Designing a minibinder against a nuclease A inhibitor family protein

This site on a nuclease A inhibitor family protein from Adhaeribacter poses a problem of mixed chemistry. It consists largely of loops, with acidic side chains lying among arginines, neutral polar groups and a few hydrophobic residues. A binder must compensate for the water it displaces from those charged and polar groups.

Target sequence: MENTLDKLKKASEDLMFLSESDYPFETVSFPAEKLRNLEEENLKQALNLPAETTIEKQDLTYFLRNQTRDLPEYSDEEKALAQRFQELEKVLMQELQNVTVFRVGQTQVDAYILGKMVDGNIGGLKTRLIET

Starting 66-residue minibinder: HLSPEEREEEIKYLFREGADPRLVRRLRAALEAGDGAAAIETARILNREYPGEFEETIDRLLAPFQ

Modelled complex:
């Protein structure tokens, strides 16, 4: 039986989150003792971040809005990429309860797509984006 | 007309404010090449997909081809 992180790794394999610079996805997970819930202070502690660190929440659909977009002007390759991201979003929604995106920092933003997995632990995907 | 530095700042604004990076890269390439037709077509797509969001920035970028 394939576990949640394996499903996420397959769905995100070879994808790059597109921003000013492109970055791959990697799986992340936290044992319950390290991150019991997604309250901001608990997340900062689990990520070893200073208390004053900026974290902004974002809906998953909004976060992926540009990657999932399919336009008539796109090439076949670009359309296939959009379909890959549409499938990624579907898998994330299926595998993670209450999935939310946490944007950490400014300019070089670490983005954590997190939710509760079937095993009770919090997990998901991490990527990075540039907003200069 | 924008200076090259001002043009780059408007392009960075599009990236920062969440315009589709594939479209922004296409627009930047068209502007750098002086390809007014490609720039206008890309701008049309951006304004269609982000109605009301980037029109002033796009107008400033397209001014040389107006």
């Amino acid at each position: 039986m394939e576990n949640t992180l394996d499903k996420l790794k397959k769905a995100s394999e070879d994808l790059m989150f597109l921003s000013e610079s492109d970055y791959p996805f990697e799986t992340v997970s936290f044992p319950a003792e390290k991150l019991r819930n997604l309250e901001e202070e608990n997340l900062k502690q689990a990520l070893n971040l200073p208390a004053e660190t900026t974290i902004e929440k974002q809906d998953l659909t909004y976060f992926l809005r540009n990657q999932t977009r399919d336009l008539p002007e796109y090439s076949d390759e670009e359309k296939a990429l959009a379909q890959r991201f549409q499938e990624l979003e579907k898998v994330l929604m299926q595998e993670l309860q209450n999935v939310t995106v946490f944007r950490v920092g400014q300019t070089q933003v670490d983005a954590y797509i997190l939710g509760k997995m079937v095993d009770g632990n919090i997990g998901g995907l991490k990527t990075r984006l540039i907003e200069t | 007309h924008l200076s090259p530095e001002e043009r780059e700042e408007e392009i960075k604004y599009l990236f920062r404010e969440g315009a589709d990076p594939r479209l922004v890269r296409r627009l930047r390439a068209a502007l750098e090449a002086g390809d007014g037709a490609a720039a206008i077509e890309t701008a049309r797509i951006l304004n269609r997909e982000y109605p009301g969001e980037f029109e002033e920035t796009i107008d400033r970028l397209l001014a040389p081809f107006q």

All structures and binding outcomes here are computed predictions, and none comes from an experiment. Each design applies script-chosen edits to the reference, meaning the best design so far, initially the starting sequence. Edited residues belong to the binder, and their partners are marked as the target's.

1. Q: Binder F15 rests on target S19 and E20, L23 on target L71, and I45 on target E73, while Y50 hydrogen-bonds to target N66 and R69. Would F15->W/L23->W/I45->N/Y50->F tighten or loosen the grip on the target? A: Loosen it greatly, the prediction says. No reliable pose emerges, so new contacts are unknown. Two bulky tryptophans may be hard to accommodate.

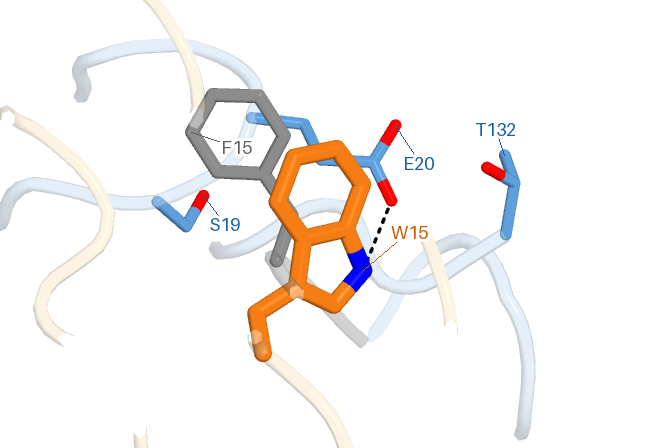
F15->W beside target S19, E20 and T132, with the old side chain gray, the new one orange and target residues blue. Here and below, any dashes link polar atoms that lie close in one sampled model; only those that persist from model to model count as bonds in the text.

2. Q: Binder K12 grazes target E20 and T132, R16 hydrogen-bonds to the target's T132 backbone, G18's backbone bonds to target N66, and P21 sits against target L18, S19 and N66. How is the thermodynamic favourability of binding affected by K12->Y/R16->H/G18->Q/P21->T? A: It is predicted to fall sharply. Y12 meets target T132 and Q18 bonds to target R65, but H16 has no steady partner, and positions 18 and 21 release target N66. Those losses probably outweigh the gains.

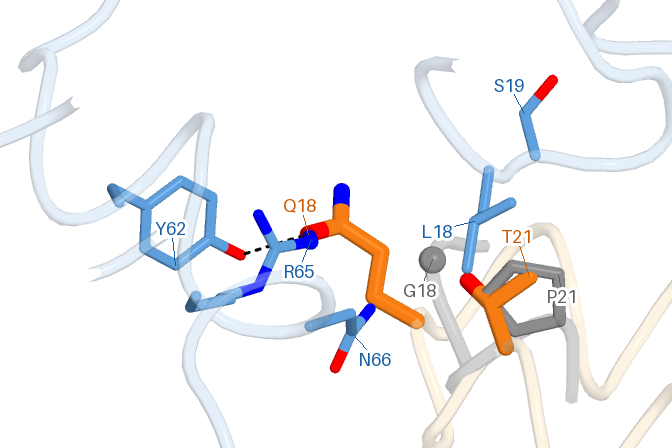
G18->Q/P21->T with target L18, S19, R65 and N66.

3. Q: Binder loop residue D20 touches target N66, pairs with target R69 and hydrogen-bonds to target Y74. In helix 2, P21 meets target L18, S19 and N66, and R26 pairs with target E78. Is D20->P/P21->K/R26->H harmful or helpful? A: Very harmful, as modelled. The binder cannot be placed with confidence, perhaps because the edits remove salt-bridging groups and shift a rigid proline.

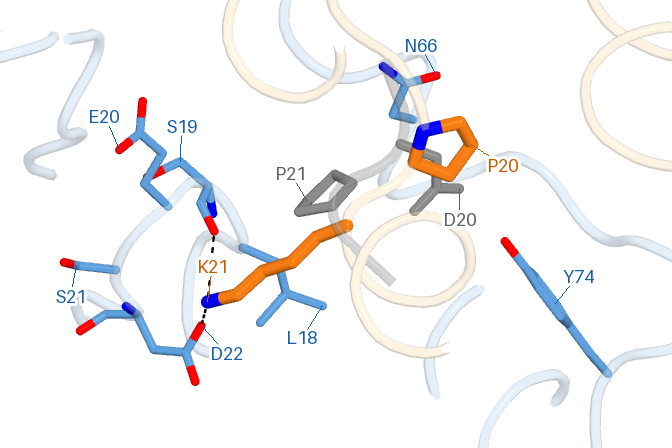
D20->P/P21->K near target L18, S19, N66 and Y74.

4. Q: Binder F15 lies on target S19 and E20, and R25 bonds to the target's S19 backbone and D22 carboxylate. E41 sits near the like-charged target E73, with which R48 pairs. Would F15->L/R25->D/E41->M/R48->M tighten or loosen the grip? A: Loosen it severely, by prediction, leaving no trustworthy pose. Placing an acid near target D22 while removing salt bridges may cost more than relieving E41's repulsion gains.

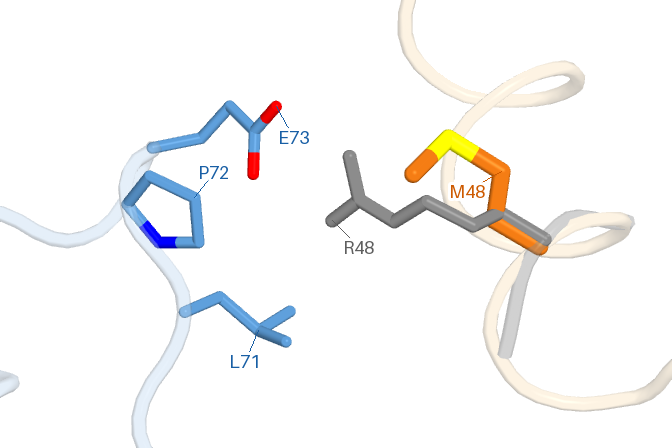
R48->M, overlaid on the reference pose, with target L71, P72 and E73.

5. Q: Binder K12 brushes target E20 and T132. In helix 3, R44 pairs with target E73, while E49 pairs with target R69 and touches target L71. What does K12->N/R44->Y/E49->R do to the favourability of binding? A: It goes far down in the calculation. The new contacts are uncertain, though R49 could be repelled by target R69.

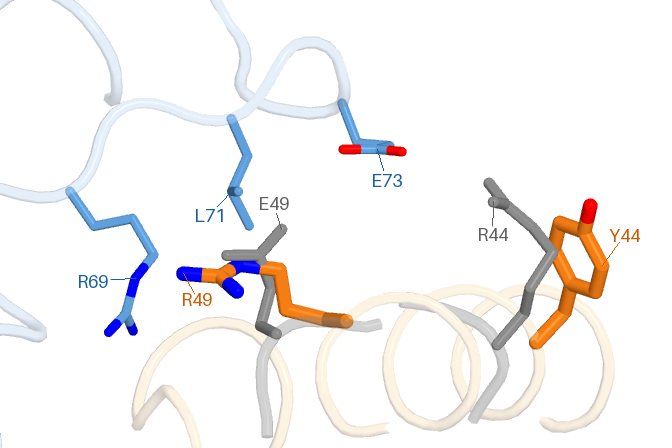
R44->Y/E49->R with target R69, L71 and E73.

6. Q: Binder F15 contacts target S19 and E20, E17 in helix 1 has no steady partner, and P21 meets target L18, S19 and N66. Is F15->Y/E17->R/P21->E harmful or helpful? A: Harmful, the prediction suggests. Y15 keeps target E20, R17 stays unengaged, and E21 keeps target L18 while bonding to target Q67. Binder A19 gains a backbone bond to target N66, which apparently cannot offset the lost packing around target S19.

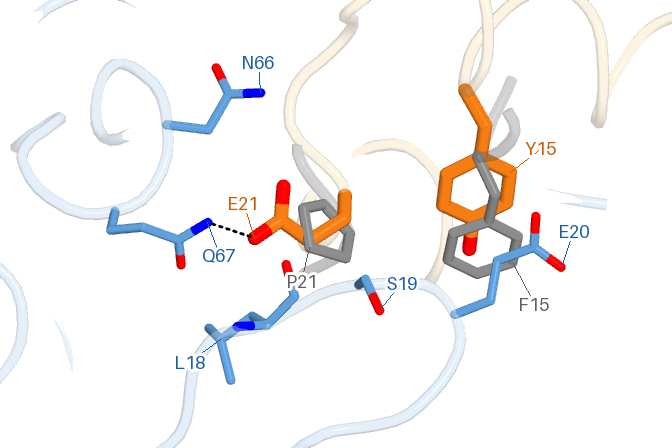
F15->Y/P21->E with target L18, S19, E20 and Q67.

7. Q: Binder F15 covers target S19 and E20, D20 engages target N66, R69 and Y74, R48 pairs with target E73, and Y50 bonds to target N66 and R69. Would F15->L/D20->A/R48->T/Y50->S tighten or loosen the grip? A: A much looser grip is predicted, with no dependable pose. Smaller side chains probably withdraw support from several parts of the site at once.

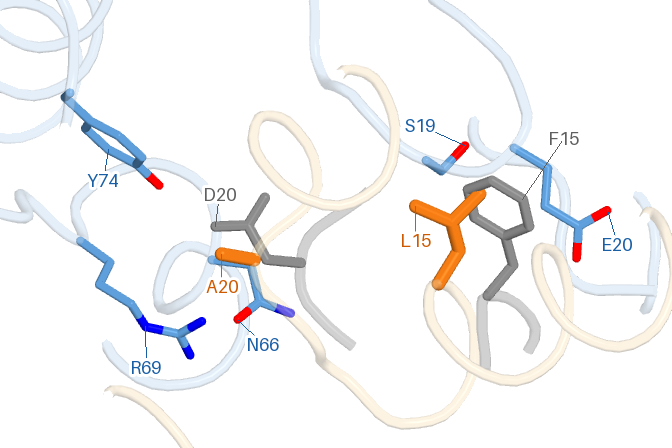
F15->L/D20->A near target S19, E20, N66, R69 and Y74.

8. Q: Binder K12 skims target E20 and T132, D20 engages target N66, R69 and Y74, and E41 and R48 face target E73. How does K12->Y/D20->F/E41->D/R48->P affect the favourability of binding? A: It drops steeply, as computed, and the binder's placement is unresolved. Phenylalanine cannot reproduce aspartate's polar bonds, and proline may disrupt helix 3.

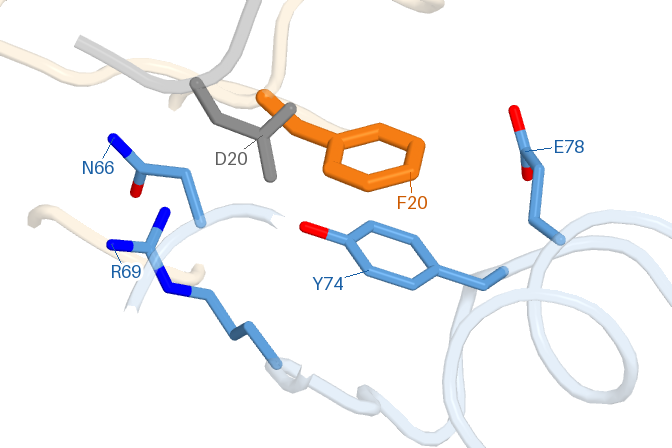
D20->F with target N66, R69, Y74 and E78.

9. Q: Binder F15 rests on target S19 and E20, and A19 grazes target N66. R22, in helix 2, lies against target L18 and Y74, hydrogen-bonding to that tyrosine and the target's N66 backbone. Is F15->M/A19->Q/R22->Q harmful or helpful? A: Strongly harmful, by prediction. M15 keeps target E20, Q19 remains marginal, Q22 meets target Y74 and E78, and R25 reaches target L18. R22's bonds vanish, as does packing by positions 15 and 21 on target S19 and by D20 on target N66, suggesting a generally poorer fit.

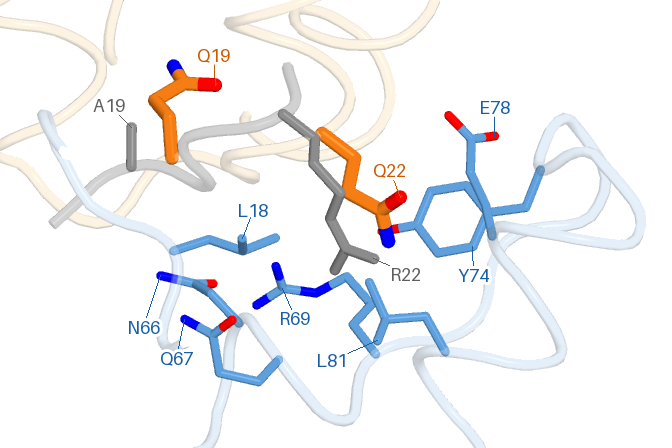
A19->Q/R22->Q with target L18, N66, Y74 and E78.

10. Q: Binder E17 and I58 lack steady target contacts, A19 brushes target N66, and D20 engages target N66, R69 and Y74. Would E17->Q/A19->L/D20->F/I58->F tighten or loosen the grip? A: Loosen it, as modelled. F20 lies against target N66, R69 and L71, while the other new residues touch little or nothing. This packing seems a poor exchange for D20's polar bonds, especially as R22 loses its bond to target N66 and Y50 its bond to target R69.

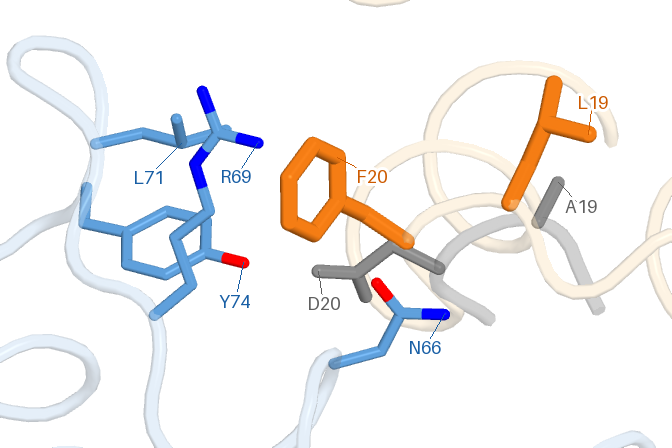
A19->L/D20->F with target N66, R69, L71 and Y74.

11. Q: Binder A29, I40, T57 and I58, spread over helices 2 to 4, make no steady target contact. How is the favourability of binding affected by A29->E/I40->R/T57->V/I58->F? A: It is predicted to be essentially unaffected, and the reference stays. The replacements do not engage the target either. R26 gains a bond to the target's E73 backbone, perhaps balancing packing lost by binder D20 and L23.

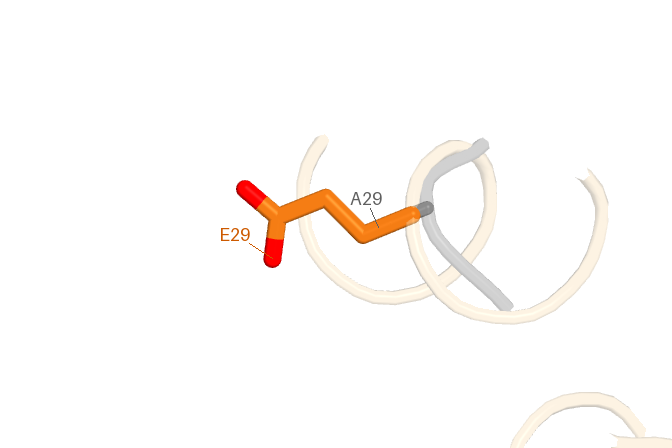
A29->E, with no target residue near enough to draw.

12. Q: Binder A19 grazes target N66, D20 engages target N66, R69 and Y74, R22 contacts target L18, N66 and Y74, and R25 bonds to target S19 and D22. Is A19->D/D20->S/R22->V/R25->H harmful or helpful? A: Harmful, the calculation indicates. D19's backbone bonds to target N66, which S20 scarcely reaches. V22 meets target Y74 and E78, and H25 keeps the bond to target S19. Losing the polar contacts of D20 and the salt bridge of R25 plausibly contributes.

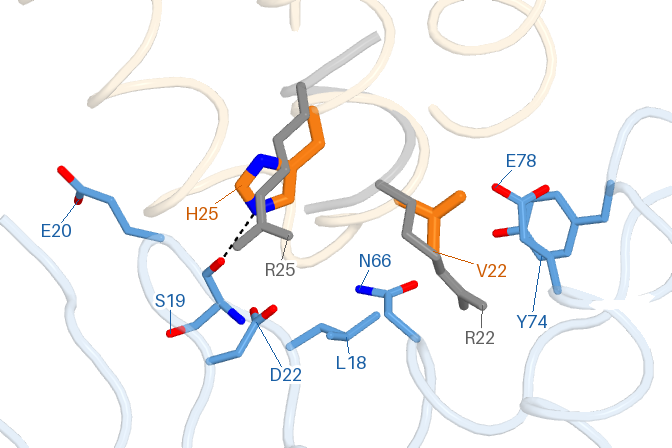
R22->V/R25->H with target S19, D22, Y74 and E78.

13. Q: Binder G18's backbone bonds to target N66, R22 contacts target L18, N66 and Y74, and R44 pairs with target E73. Would G18->S/R22->K/R44->Y tighten or loosen the grip? A: Neither, likely: predicted binding is similar, so the reference stands. S18 keeps the backbone bond and adds a bond to target R65. K22 preserves arginine's contacts except the hydrogen bond to target Y74. Y44 disengages, suggesting that R44's salt bridge is dispensable or compensated here.

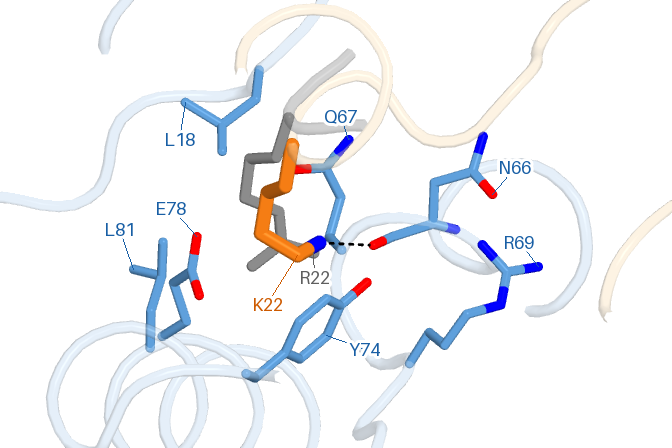
R22->K with target L18, N66 and Y74.

14. Q: Binder R22 leans on target L18 and Y74 and bonds to target N66 and Y74. N47 in helix 3 and P64 in helix 4 have no steady partners. How does R22->I/N47->R/P64->K affect the favourability of binding? A: It goes up in the prediction, and this design becomes the reference. I22 nestles against target Y74 and E78, while R47 and K64 stay unengaged. R25 and R26 gain bonds to the target's backbone at S21 and E73 respectively, although D20 releases target N66 and R69. A compact hydrophobic residue may seat helix 2 better, and the new positive side chains may suit this acidic target, but their contributions cannot be separated.

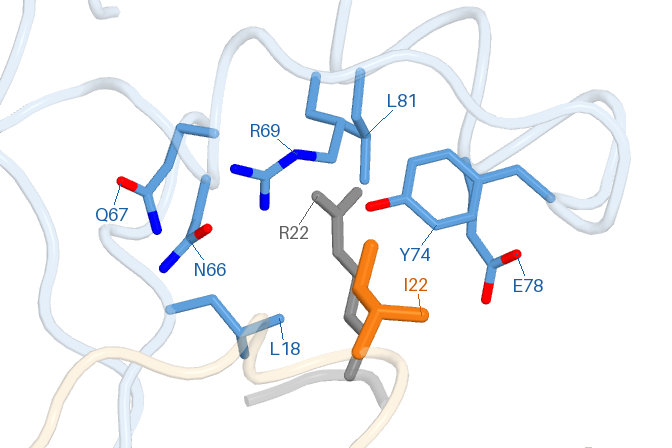
R22->I with target L18, Y74 and E78.

15. Q: Binder A19 brushes target N66, P21 meets target L18, S19 and N66, I45 touches target E73, and E49 now touches only target L71. Is A19->P/P21->W/I45->A/E49->R harmful or helpful? A: Harmful, as computed. P19's backbone bonds to target R69, W21 contacts target F17, S19 and N66, A45 keeps target E73, and R49 spans target L71 and E73. With so many gains, the contacts offer no clear explanation, though G18 loses its bond to target N66 and R25 its bond to target S21.

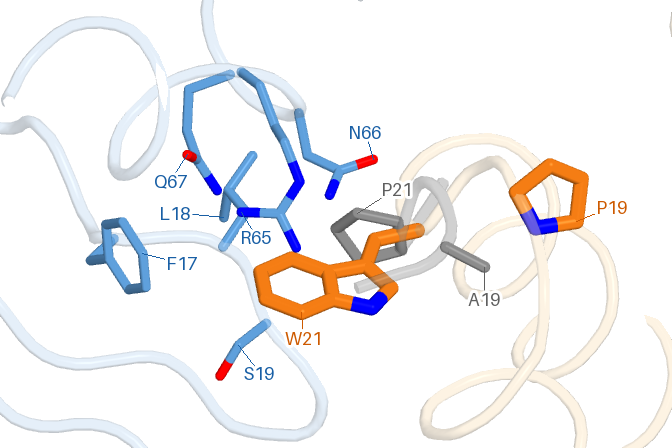
A19->P/P21->W with target F17, L18, S19 and N66.

16. Q: Binder K12 skims target E20 and T132, A19 grazes target N66, and D20 hydrogen-bonds to target Y74. Would K12->R/A19->Q/D20->K tighten or loosen the grip? A: It is expected to loosen greatly, and no convincing pose is found. Lysine cannot accept aspartate's hydrogen bond and may repel target R69.

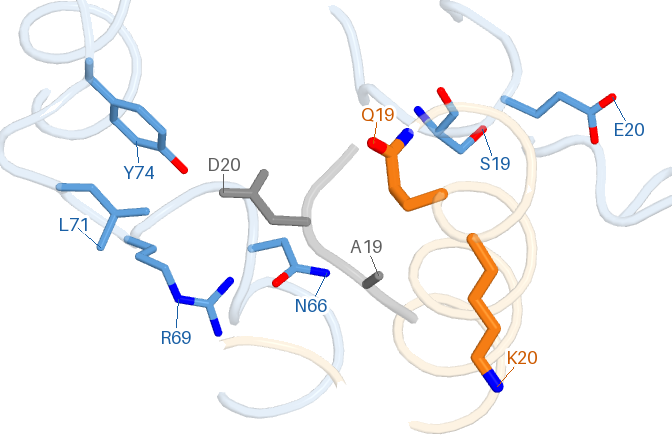
A19->Q/D20->K, overlaid on the reference pose, with target N66, R69 and Y74.

17. Q: Binder E49 rests on target L71, while Y13 in helix 1, E53 in a loop and E55 in helix 4 lack steady target contacts. What does Y13->A/E49->V/E53->Q/E55->D do to the favourability of binding? A: It rises, by prediction, and all four edits join the reference. V49 fits against target R69 and L71, and D20 regains its packing on target N66 and salt bridge with target R69. Valine plausibly suits the leucine and the arginine's hydrocarbon stem. The other new residues remain off the interface but could contribute indirectly.

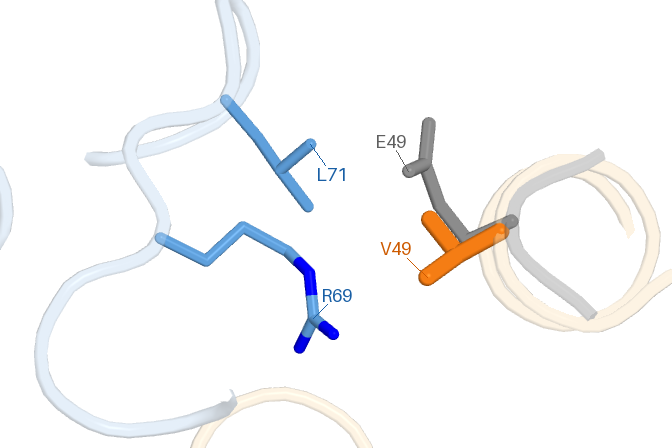
E49->V with target R69 and L71.

18. Q: Binder loop residue Y50 hydrogen-bonds to target N66 and R69, while S3 and A37 have no steady partners. Is S3->T/A37->E/Y50->N harmful or helpful? A: Neither, apparently: computed binding is about the same, and the edits are not kept. None of the new residues engages the target, and P21 slips off target S19. The tyrosine's bonds therefore seem nonessential in this setting.

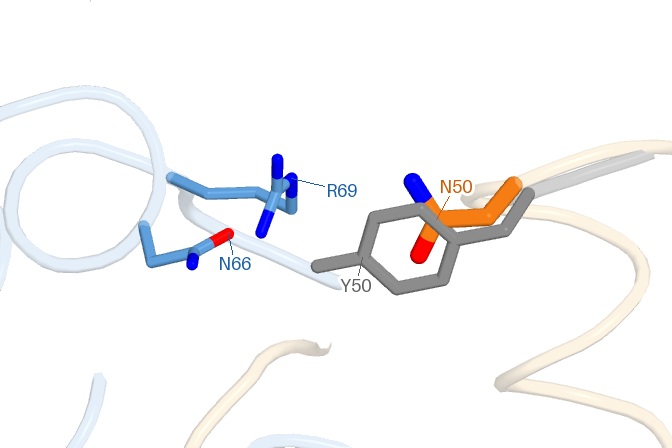
Y50->N with target N66 and R69.

19. Q: Binder P21 sits against target L18, S19 and N66, I22 now against target L18, Y74 and E78, and V49 against target R69 and L71. Would P21->E/I22->R/V49->Q tighten or loosen the grip? A: Loosen it greatly, as modelled. E21 keeps target L18 and S19 and bonds to target N66. R22 lies along target L18, Y74 and L81 and bonds to the target's backbone at Q67 and E78, while Q49 retains only target L71. Binder D20, R26 and Y50 each lose a hydrogen bond, so the longer polar side chains may gain contacts at their neighbours' expense.

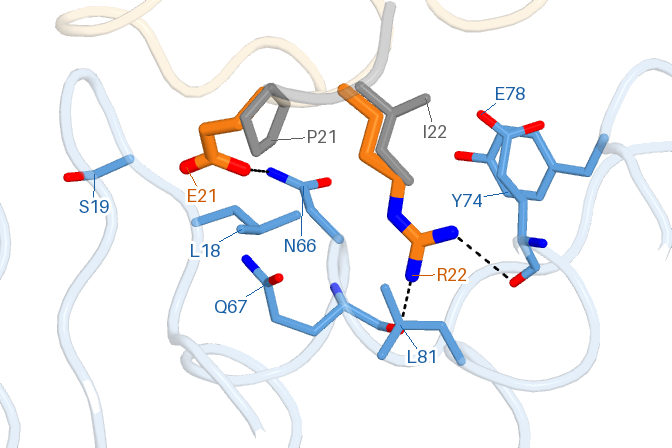
P21->E/I22->R with target L18, N66, Q67, Y74 and E78.

The best predicted binder overall is design 17, which has a confidently modelled interface. It carries R22->I/N47->R/P64->K from design 14 together with Y13->A/E49->V/E53->Q/E55->D.

Final sequence: HLSPEEREEEIKALFREGADPILVRRLRAALEAGDGAAAIETARILRRVYPGQFDETIDRLLAKFQ

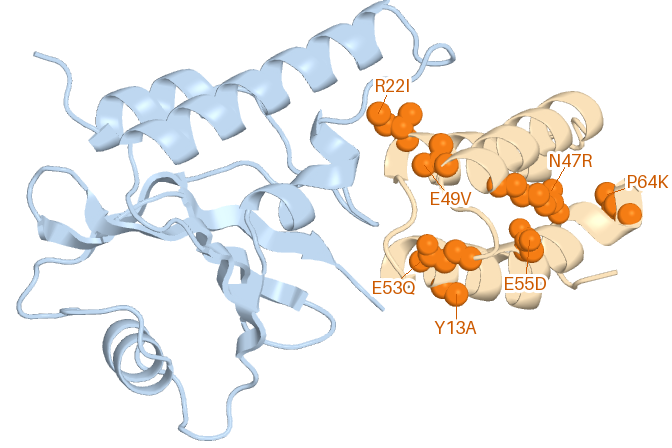
The final complex, with the target pale blue, the binder pale orange and side chains that differ from the start as orange spheres.

What does this target want from a binder? Because every design combines edits, preferences at single positions are inferences. The predictions favour an interface centred on the binder's stretch from the end of helix 1 into helix 2. Phenylalanine at 15 and proline at 21 cover the target's L18 to E20 loop, R16 reaches target T132, and a small residue at 18 offers its backbone to target N66. Aspartate at 20 complements target R69 and Y74.

The predictions also favour branched hydrophobic side chains at two positions: isoleucine at 22 against target L18, Y74 and E78, and valine at 49 against target R69 and L71. Around them, arginines at 25, 26 and 48 pair with target D22, E78 and E73 respectively. Binder R44 and Y50 appear more replaceable.

Every design that replaces F15, D20 or P21 is predicted to bind less well, as is every design with arginine or glutamine at 49. The calculations likewise argue against stripping away several salt bridges together, and against long or bulky side chains whose new contacts displace existing bonds.